# Tuning a nanobody against a HEPN domain protein

The starting design is a 115-residue nanobody that sits across helices and loops of its target, a HEPN domain-containing protein from the Patescibacteria group.

Target sequence: MEEYKLWLKKTREDLRWTKHNLEVKEYSGTCFSAQQAVEKSLKAYLLFKGKSLRKTHDVIALLKDCIEVDDSFEELEDMIEVLFPYYATTRYPFGDELFTFSKMRAKKAYSAASKIVKFVEEKI

Starting design: QLQLVESGGGLVQAGGSMRLSCAASRNIRYDIIGWHRQAPGKQRELVAKIVVDLTGYADSVKGRFTISRDNTKNTVYLQMNSLKVEDTAVYYCAAFDVRTDETYWGQGTQVTVSS

Computed backbone of the complex, before any changes:
Amino acid sequence: MEEYKLWLKKTREDLRWTKHNLEVKEYSGTCFSAQQAVEKSLKAYLLFKGKSLRKTHDVIALLKDCIEVDDSFEELEDMIEVLFPYYATTRYPFGDELFTFSKMRAKKAYSAASKIVKFVEEKI
Amino acid sequence: QLQLVESGGGLVQAGGSMRLSCAASRNIRYDIIGWHRQAPGKQRELVAKIVVDLTGYADSVKGRFTISRDNTKNTVYLQMNSLKVEDTAVYYCAAFDVRTDETYWGQGTQVTVSS
């Protein structure tokens, strides 16, 4: 199986986890899985286009890489900003998890991730 | 390099309010910003943090303190209401640059709550 197809498979798995977490009211998990699905989908696109992968979780940086290949990805900027904080919260070196994740935020994260993944799949 | 300058500290009576400011030398929209405090003889503790519009608070201040940011001024605020004597501490602003993994600290501002 080509490497980009493995990343798409993992993308679909993360989207299923995102939906499941939302259904069981695990809102922090919903936001995190949504970010992970999008990160993997952008990586899959870059691999599909023959680019090497950065070792990053920064979806803003990944989106910029995609825009350099196809500028229609600029449409995704606002949705990518919604998802950016959800990995970043795990990297702050001080204190335990203190961030509060609402149902509304989780729903928005799932909606954004679903739209972005669909967009990426249509370009592959 | 990122420079952070705290301001707004001082003396306040218990039950009062105070707003701290943390001014950054560059755009901090995507940095994780935290307010920390250190009381005499105690370890520094996280009080509140913000990334983009996502916020979090220590249990000891939840409902009393609010963190916010004004990206046009590269400034993060800590609004402290219903202040207690145990809130007396030096308050520090910290920024974590998620792209470089570097942490920056301000010099601190003293908050003293009198009974």
């Amino acid at each position: 199986m080509e490497e980009y197809k493995l990343w798409l498979k993992k993308t679909r798995e993360d989207l299923r986890w995102t939906k499941h977490n939302l259904e069981v009211k695990e809102y922090s998990g919903t936001c995190f899985s949504a970010q992970q699905a999008v990160e993997k989908s952008l990586k899959a696109y870059l691999l599909f286009k023959g680019k090497s992968l950065r070792k990053t979780h920064d979806v803003i940086a990944l989106l910029k890489d995609c825009i350099e290949v196809d500028d229609s990805f600029e449409e995704l900027e606002d949705m990518i900003e919604v998802l950016f904080p959800y990995y970043a919260t795990t990297r702050y070196p001080f204190g335990d998890e203190l961030f509060t994740f609402s149902k509304m935020r989780a729903k928005k994260a799932y909606s954004a991730a679903s739209k972005i993944v669909k967009f990426v799949e249509e370009k592959i | 390099q990122l420079q952070l300058v705290e301001s707004g500290g001082g003396l306040v009576q218990a039950g009062g309010s105070m707003r701290l400011s943390c001014a950054a030398s560059r755009n901090i929209r995507y940095d994780i910003i935290g307010w920390h405090r250190q009381a005499p003889g105690k370890q520094r503790e996280l009080v509140a943090k913000i990334v983009v519009d996502l916020t979090g608070y220590a249990d000891s201040v939840k409902g009393r303190f609010t963190i916010s940011r004004d990206n046009t001024k590269n400034t993060v605020y800590l609004q402290m209401n219903s202040l207690k004597v145990e809130d007396t501490a030096v308050y520090y602003c910290a920024a974590f640059d998620v792209r470089t993994d570097e942490t920056y600290w301000g010099q601190g501002t003293q908050v003293t709550v009198s009974s």

Residues are numbered sequentially along each chain, not by an antibody scheme. The binder's CDR1 loop meets the target around Glu81 and Phe84, while CDR2 covers target Pro85 and Phe99 and reaches Arg105. CDR3 forms salt bridges with target Asp58 and Arg91, and framework side chains rest against the target loop carrying Tyr92, Phe94 and Leu98.

All structures and binding effects here are computed, and only experiments could confirm them. Each candidate is made from, and compared with, the working design, meaning the best one so far.

## 1. Y30R

With Y30R in CDR1, is predicted binding to the target tightened or loosened?

Result: Seemingly neither. Binder Tyr30 lies against target Ile60 and Phe84 and hydrogen-bonds to Glu81. Arginine keeps that packing and forms a salt bridge with Glu81, but its closeness to the target's positive Lys64 may cancel any benefit. Tyrosine stays.

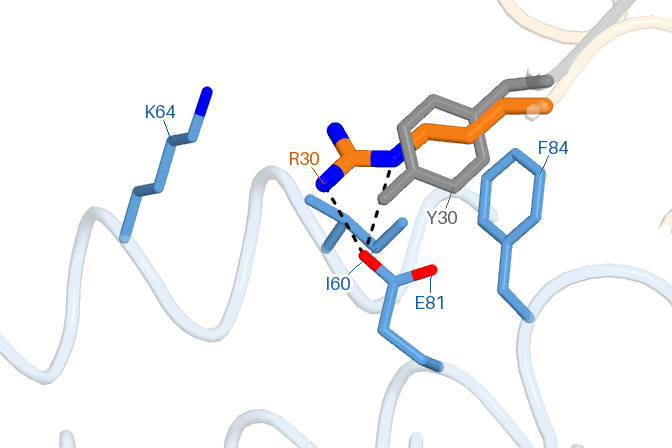
Y30R beside target Ile60, Lys64, Glu81 and Phe84, with the old side chain gray, the new one orange and target residues blue. Throughout, dashed lines are the polar contacts of just the one model drawn; the text follows the consensus of the predictions, so the two can differ.

## 2. I28V

Relative to the working design, is the I28V candidate modelled as a tighter or a looser binder?

Result: Tighter, so I28V is carried forward. Neither side chain at this CDR1 position keeps steady contact with the target, and binder Lys49 stops touching target Tyr92. The contacts do not explain the gain.

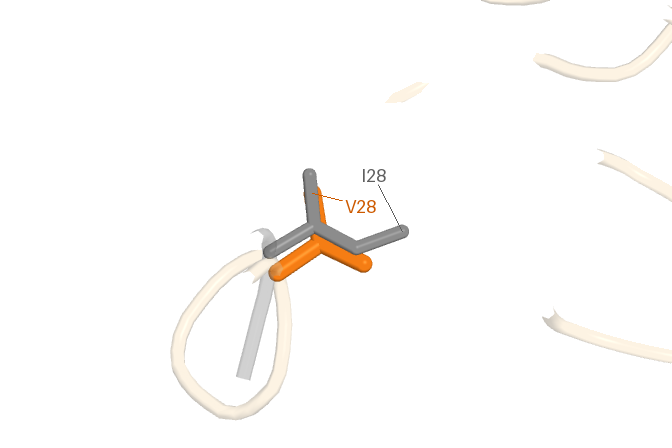
I28V, with no target residue near enough to be drawn.

## 3. Y30F and F96M

If the binder carried Y30F and F96M, would its predicted binding get stronger?

Result: No, it would weaken instead. Binder Phe30 keeps the ring's packing but lacks the hydroxyl that bonds to target Glu81. In CDR3, Met96 retains target Phe94 but loses Tyr92. Either loss could be responsible.

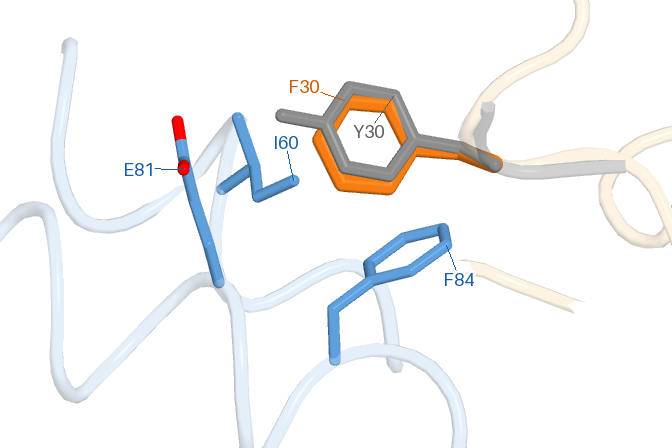
Y30F with target Ile60, Glu81 and Phe84.

## 4. I32T

Could I32T in CDR1 give the binder a tighter computed hold on the target?

Result: No, the hold stays similar. Binder Ile32 touches target Phe94 and Phe99 in the working design, whereas the smaller threonine meets Tyr92. Binder His36 gains a hydrogen bond to that tyrosine, while binder Lys49 and Thr55 lose their bonds to the backbone of target Glu97 and Thr100. These shifts may balance, and isoleucine stays.

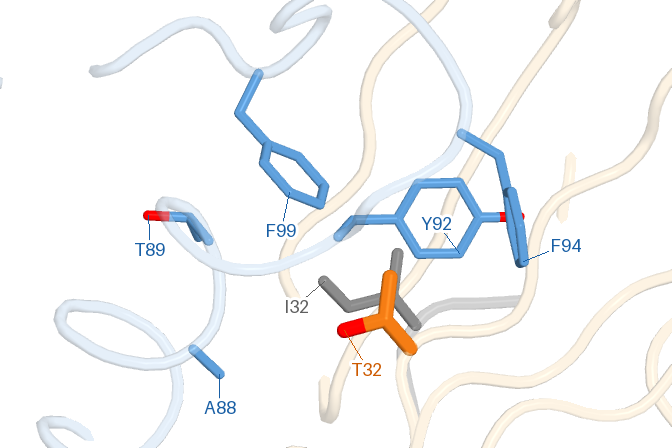
I32T among target Ala88, Thr89, Tyr92, Phe94 and Phe99.

## 5. Y57R and R99N

Are Y57R and R99N predicted to make this a better binder?

Result: No, a worse one. Position 57 in CDR2 only grazes target Glu97 with either side chain. In CDR3, the short, neutral Asn99 gives up arginine's salt bridge to target Asp58. That is a plausible cause, though the mutations are not tested separately.

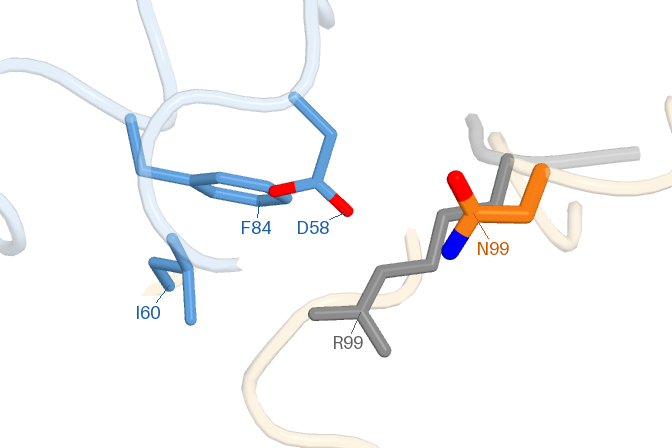
R99N near target Asp58, Ile60 and Phe84.

## 6. V52G and F96V

With V52G and F96V, is modelled binding tightened or loosened?

Result: Greatly loosened, by the look of it. In CDR2, glycine removes the side chain that rests on target Pro85. In CDR3, Val96 reaches target Phe94 but no longer Tyr92. The backbone bond from binder Thr55 to target Thr100 also goes. Shrinking both hydrophobic side chains probably costs more than new packing elsewhere repays.

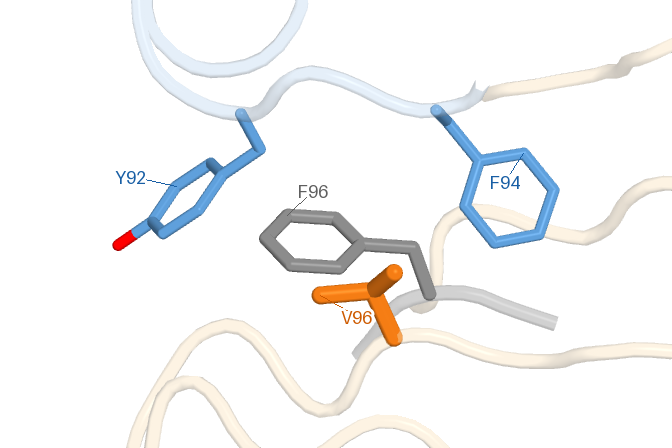
F96V with target Tyr92 and Phe94.

## 7. D53G

Compared with the working design, is the D53G candidate expected to bind more tightly or more loosely?

Result: Far more loosely. Asp53 in CDR2 holds target Arg105 through a salt bridge and a backbone hydrogen bond, while glycine hardly reaches it. Binder Thr55 also loses its bond to target Thr100, suggesting that glycine both removes a charge pair and unsettles the loop.

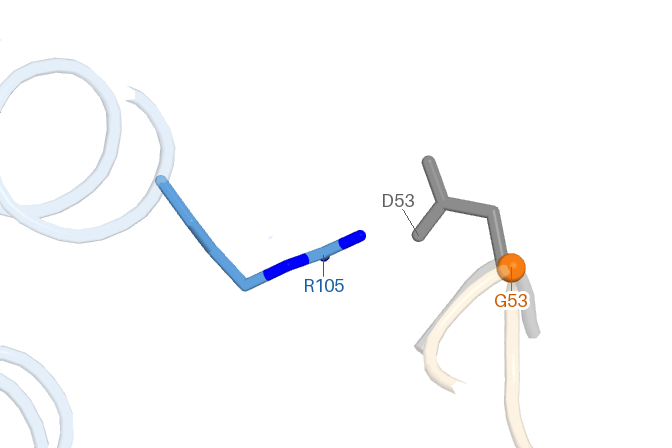
D53G beside target Arg105.

## 8. I32L

If the binder carried I32L, would its computed binding get stronger?

Result: No, it would weaken. Leucine meets the same target residues as isoleucine, Phe94 and Phe99, but binder Leu46 loses target Glu97 and binder Thr55 loses its backbone bond. I32T shares those losses without a penalty, so they are an incomplete explanation. This CDR1 position may prefer the beta-branched shape of isoleucine and threonine.

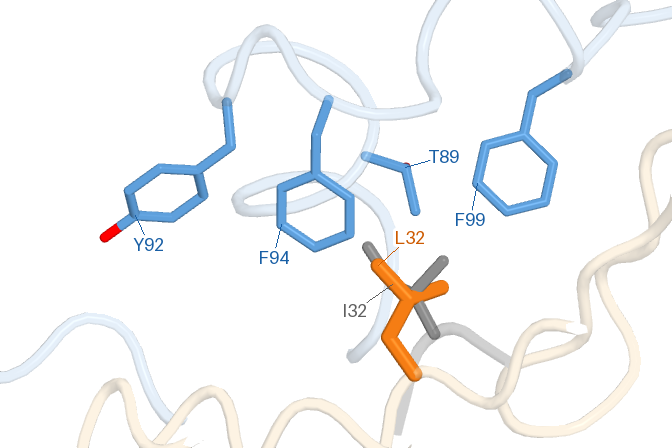
I32L among target Thr89, Tyr92, Phe94 and Phe99.

## 9. V51A and T55V

Could V51A and T55V, both in CDR2, give the binder a tighter predicted hold?

Result: No, a looser hold. Binder Ala51 keeps target Phe99 but falls short of Pro85, and binder Val55 lacks the backbone bond to target Thr100. The salt bridge from binder Arg99 to target Asp58 disappears too. Neither mutation can be blamed alone.

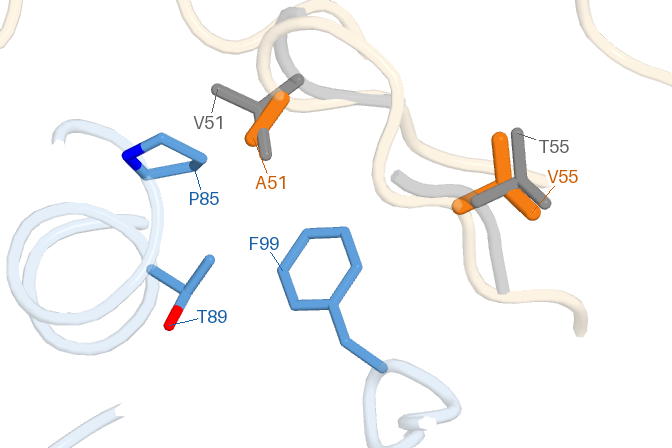
V51A and T55V with target Pro85, Thr89 and Phe99.

## 10. F96H

Is F96H in CDR3 expected to make this a better binder?

Result: No, a worse one. Binder Phe96 lies against target Tyr92 and Phe94, but the smaller, more polar histidine keeps only Phe94. Methionine and valine lose the same contact, so this aromatic patch appears to suit a large nonpolar ring.

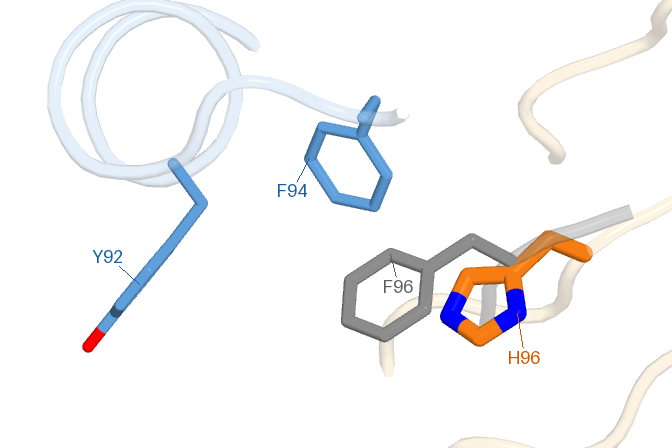
F96H beside target Tyr92 and Phe94.

## 11. K49L

With K49L in CDR2, is computed binding tightened or loosened?

Result: Tightened, it appears, and K49L joins I28V in the working design. Binder Lys49 hydrogen-bonds to the backbone of target Pro93, Phe94 and Glu97 and touches Leu98 and Phe99. Leucine gives up those bonds and settles against target Tyr92 and Phe99, while binder Leu46, Leu54 and Phe96 gain packing. Burying a charge among aromatic rings may cost more than its hydrogen bonds return.

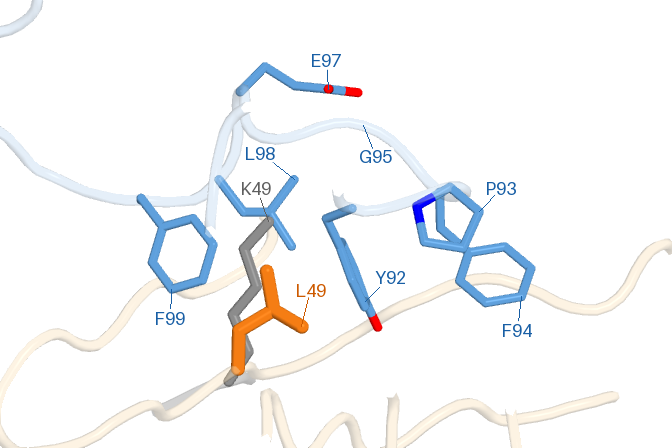
K49L against the target loop, including Tyr92, Pro93, Phe94, Glu97, Leu98 and Phe99.

## 12. Y30W

Relative to the working design, is the Y30W candidate predicted to be a tighter or a looser binder?

Result: Looser. Tryptophan still covers target Ile60, Glu81 and Phe84, but the hydrogen bond to Glu81 is gone. Together with Y30R and the candidate containing Y30F, this suggests that binder position 30 needs a polar link to Glu81 as well as packing.

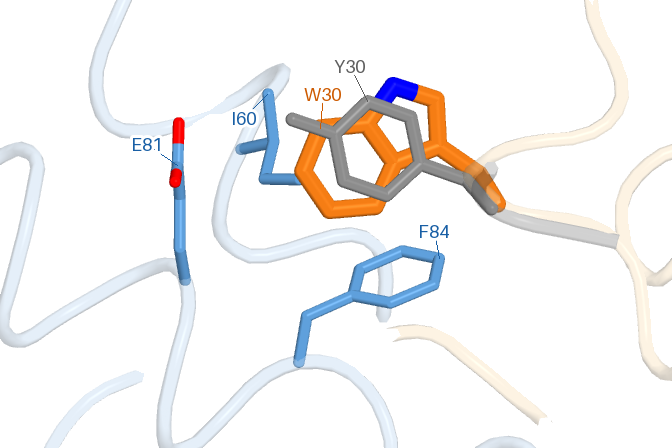
Y30W with target Ile60, Glu81 and Phe84.

## 13. R99Y and D101G

If CDR3 carried R99Y and D101G, would modelled binding get stronger?

Result: No, it would stay about the same, and the pair is not kept. Binder Tyr99 leans on target Asp58 in place of a salt bridge, and binder Gly101 loses the bridge to target Arg91. Exposed charge pairs often contribute little, but the mutations could also be offsetting each other.

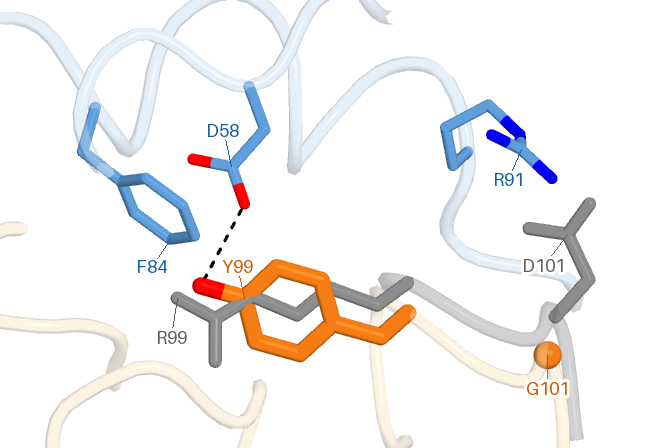
R99Y and D101G near target Asp58, Phe84 and Arg91.

## 14. G34S

Could G34S in CDR1 tighten the binder's predicted hold?

Result: No, the hold stays similar, so glycine remains. Serine turns a glancing contact with target Tyr92 into a hydrogen bond, and binder Ile32 picks up target Phe99. The new bond may merely replace one with water.

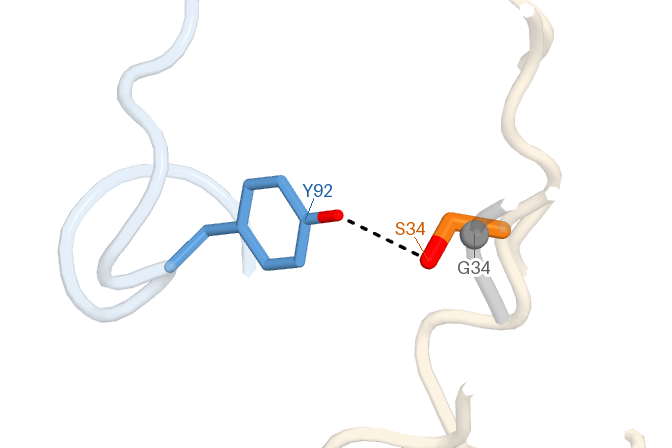
G34S beside target Tyr92.

## 15. R99L

Is R99L computed to make this a better binder?

Result: No, a worse one. Leucine touches target Asp58 but cannot pair with its charge, and other contacts are unchanged. A purely nonpolar side chain probably suits this acidic neighbor less well than arginine does.

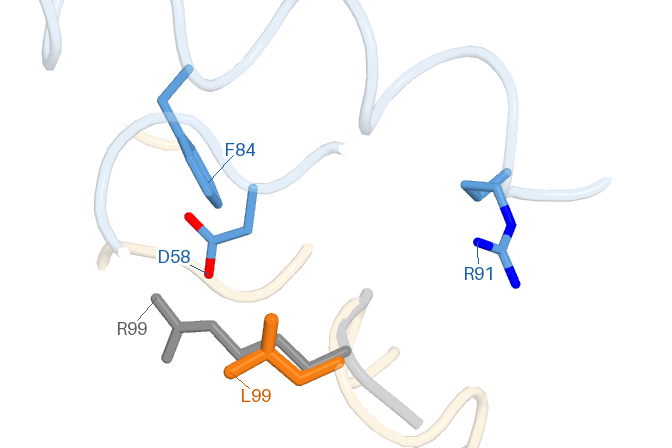
R99L near target Asp58, Phe84 and Arg91.

## 16. V51I and D101G

With V51I and D101G, is predicted binding tightened or loosened?

Result: Tightened, by the look of it, and both enter the working design. In CDR2, Ile51 keeps target Pro85 and Phe99 and, being a carbon larger, also reaches Phe84. In CDR3, Gly101 again gives up the salt bridge to target Arg91. Fuller hydrophobic packing is a plausible reason for the gain, but neither mutation is tested alone.

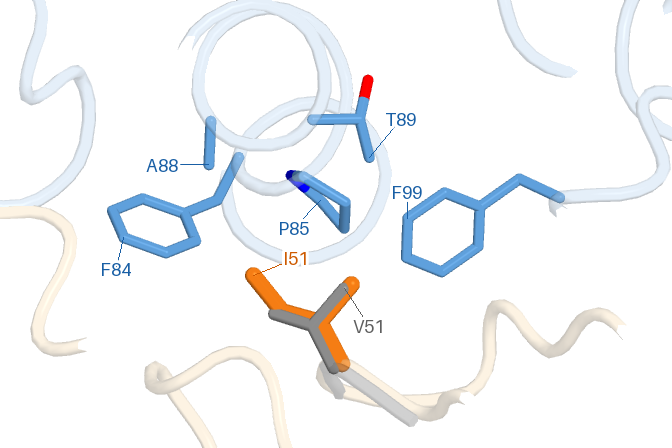
V51I among target Phe84, Pro85, Ala88, Thr89 and Phe99.

## 17. G56S and R99Q

Against the working design, is the candidate with G56S and R99Q modelled as tighter or looser?

Result: Looser. Ser56 in CDR2 gains a hydrogen bond to the backbone of target Leu98 and touches Phe99. Binder Gln99 replaces the salt bridge to target Asp58 with a hydrogen bond, and some packing on target Glu81, Tyr86 and Phe94 is lost. The losses seem to outweigh the gains, though each mutation's share is unknown.

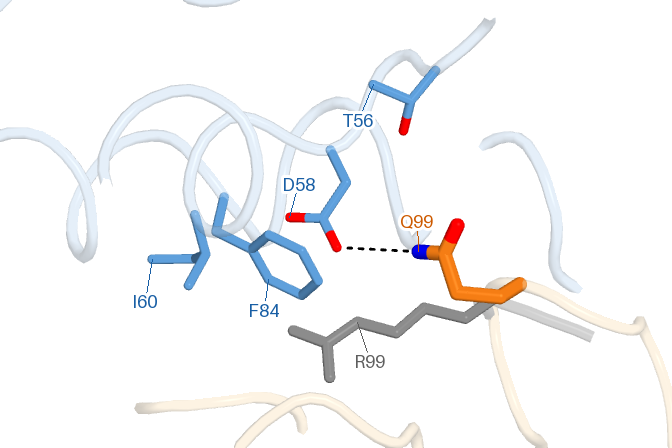
R99Q near target Thr56, Asp58, Ile60 and Phe84.

## 18. V98A

If the binder carried V98A in CDR3, would its predicted binding get stronger?

Result: No, it would stay about the same. Alanine keeps target Ala88 and loses Phe84, but gains a backbone hydrogen bond with Arg91 that may compensate. Binder Leu54 also slips off target Pro85. Valine stays.

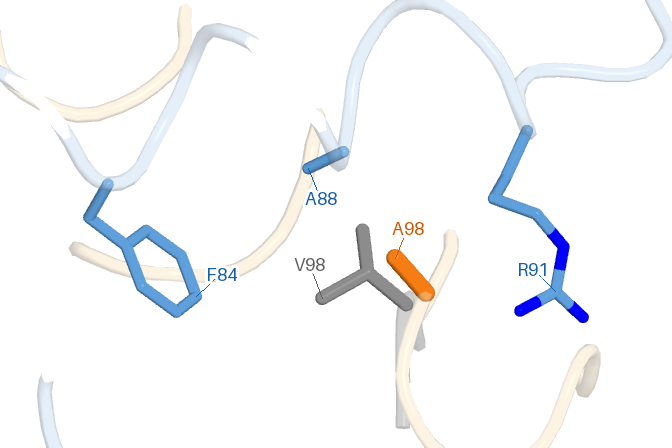
V98A with target Phe84, Ala88 and Arg91.

## The final design

The best design is candidate 16, which carries I28V, K49L, V51I and D101G. It is predicted to bind far better than the starting design, and its interface is modelled with confidence.

Final sequence: QLQLVESGGGLVQAGGSMRLSCAASRNVRYDIIGWHRQAPGKQRELVALIIVDLTGYADSVKGRFTISRDNTKNTVYLQMNSLKVEDTAVYYCAAFDVRTGETYWGQGTQVTVSS

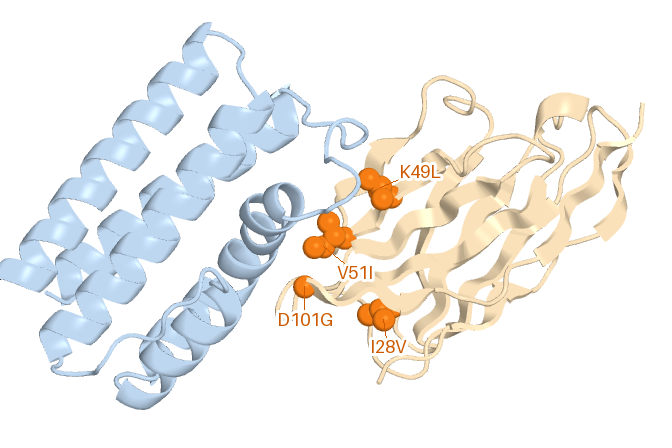
The whole final complex, with the target pale blue, the binder pale orange and side chains that differ from the start as orange spheres.

## What this target wants from a binder

The predictions favor a well-filled hydrophobic center: binder Leu49 against target Tyr92 and Phe99, binder Ile51 against target Phe84, Pro85 and Phe99, and binder Phe96 against target Tyr92. Binder Val52 and Leu54 extend this cover around target Pro85.

Around that center, they favor specific polar partners: binder Asp53 for target Arg105, binder Tyr30 (or arginine) for target Glu81, and binder Arg99 for target Asp58. Tyrosine at binder position 99 is tolerated alongside D101G, and the salt bridge to target Arg91 appears dispensable. Binder position 32 accepts isoleucine or threonine, and valine is favored at 28 for reasons the contacts do not reveal.

The predictions argue against removing binder Asp53, replacing Phe96 with a smaller side chain, or placing tryptophan at 30 or leucine at 32 or 99. An added hydrogen bond is no guarantee of better computed binding, and at binder position 49 nonpolar packing is favored over the bonds it replaces.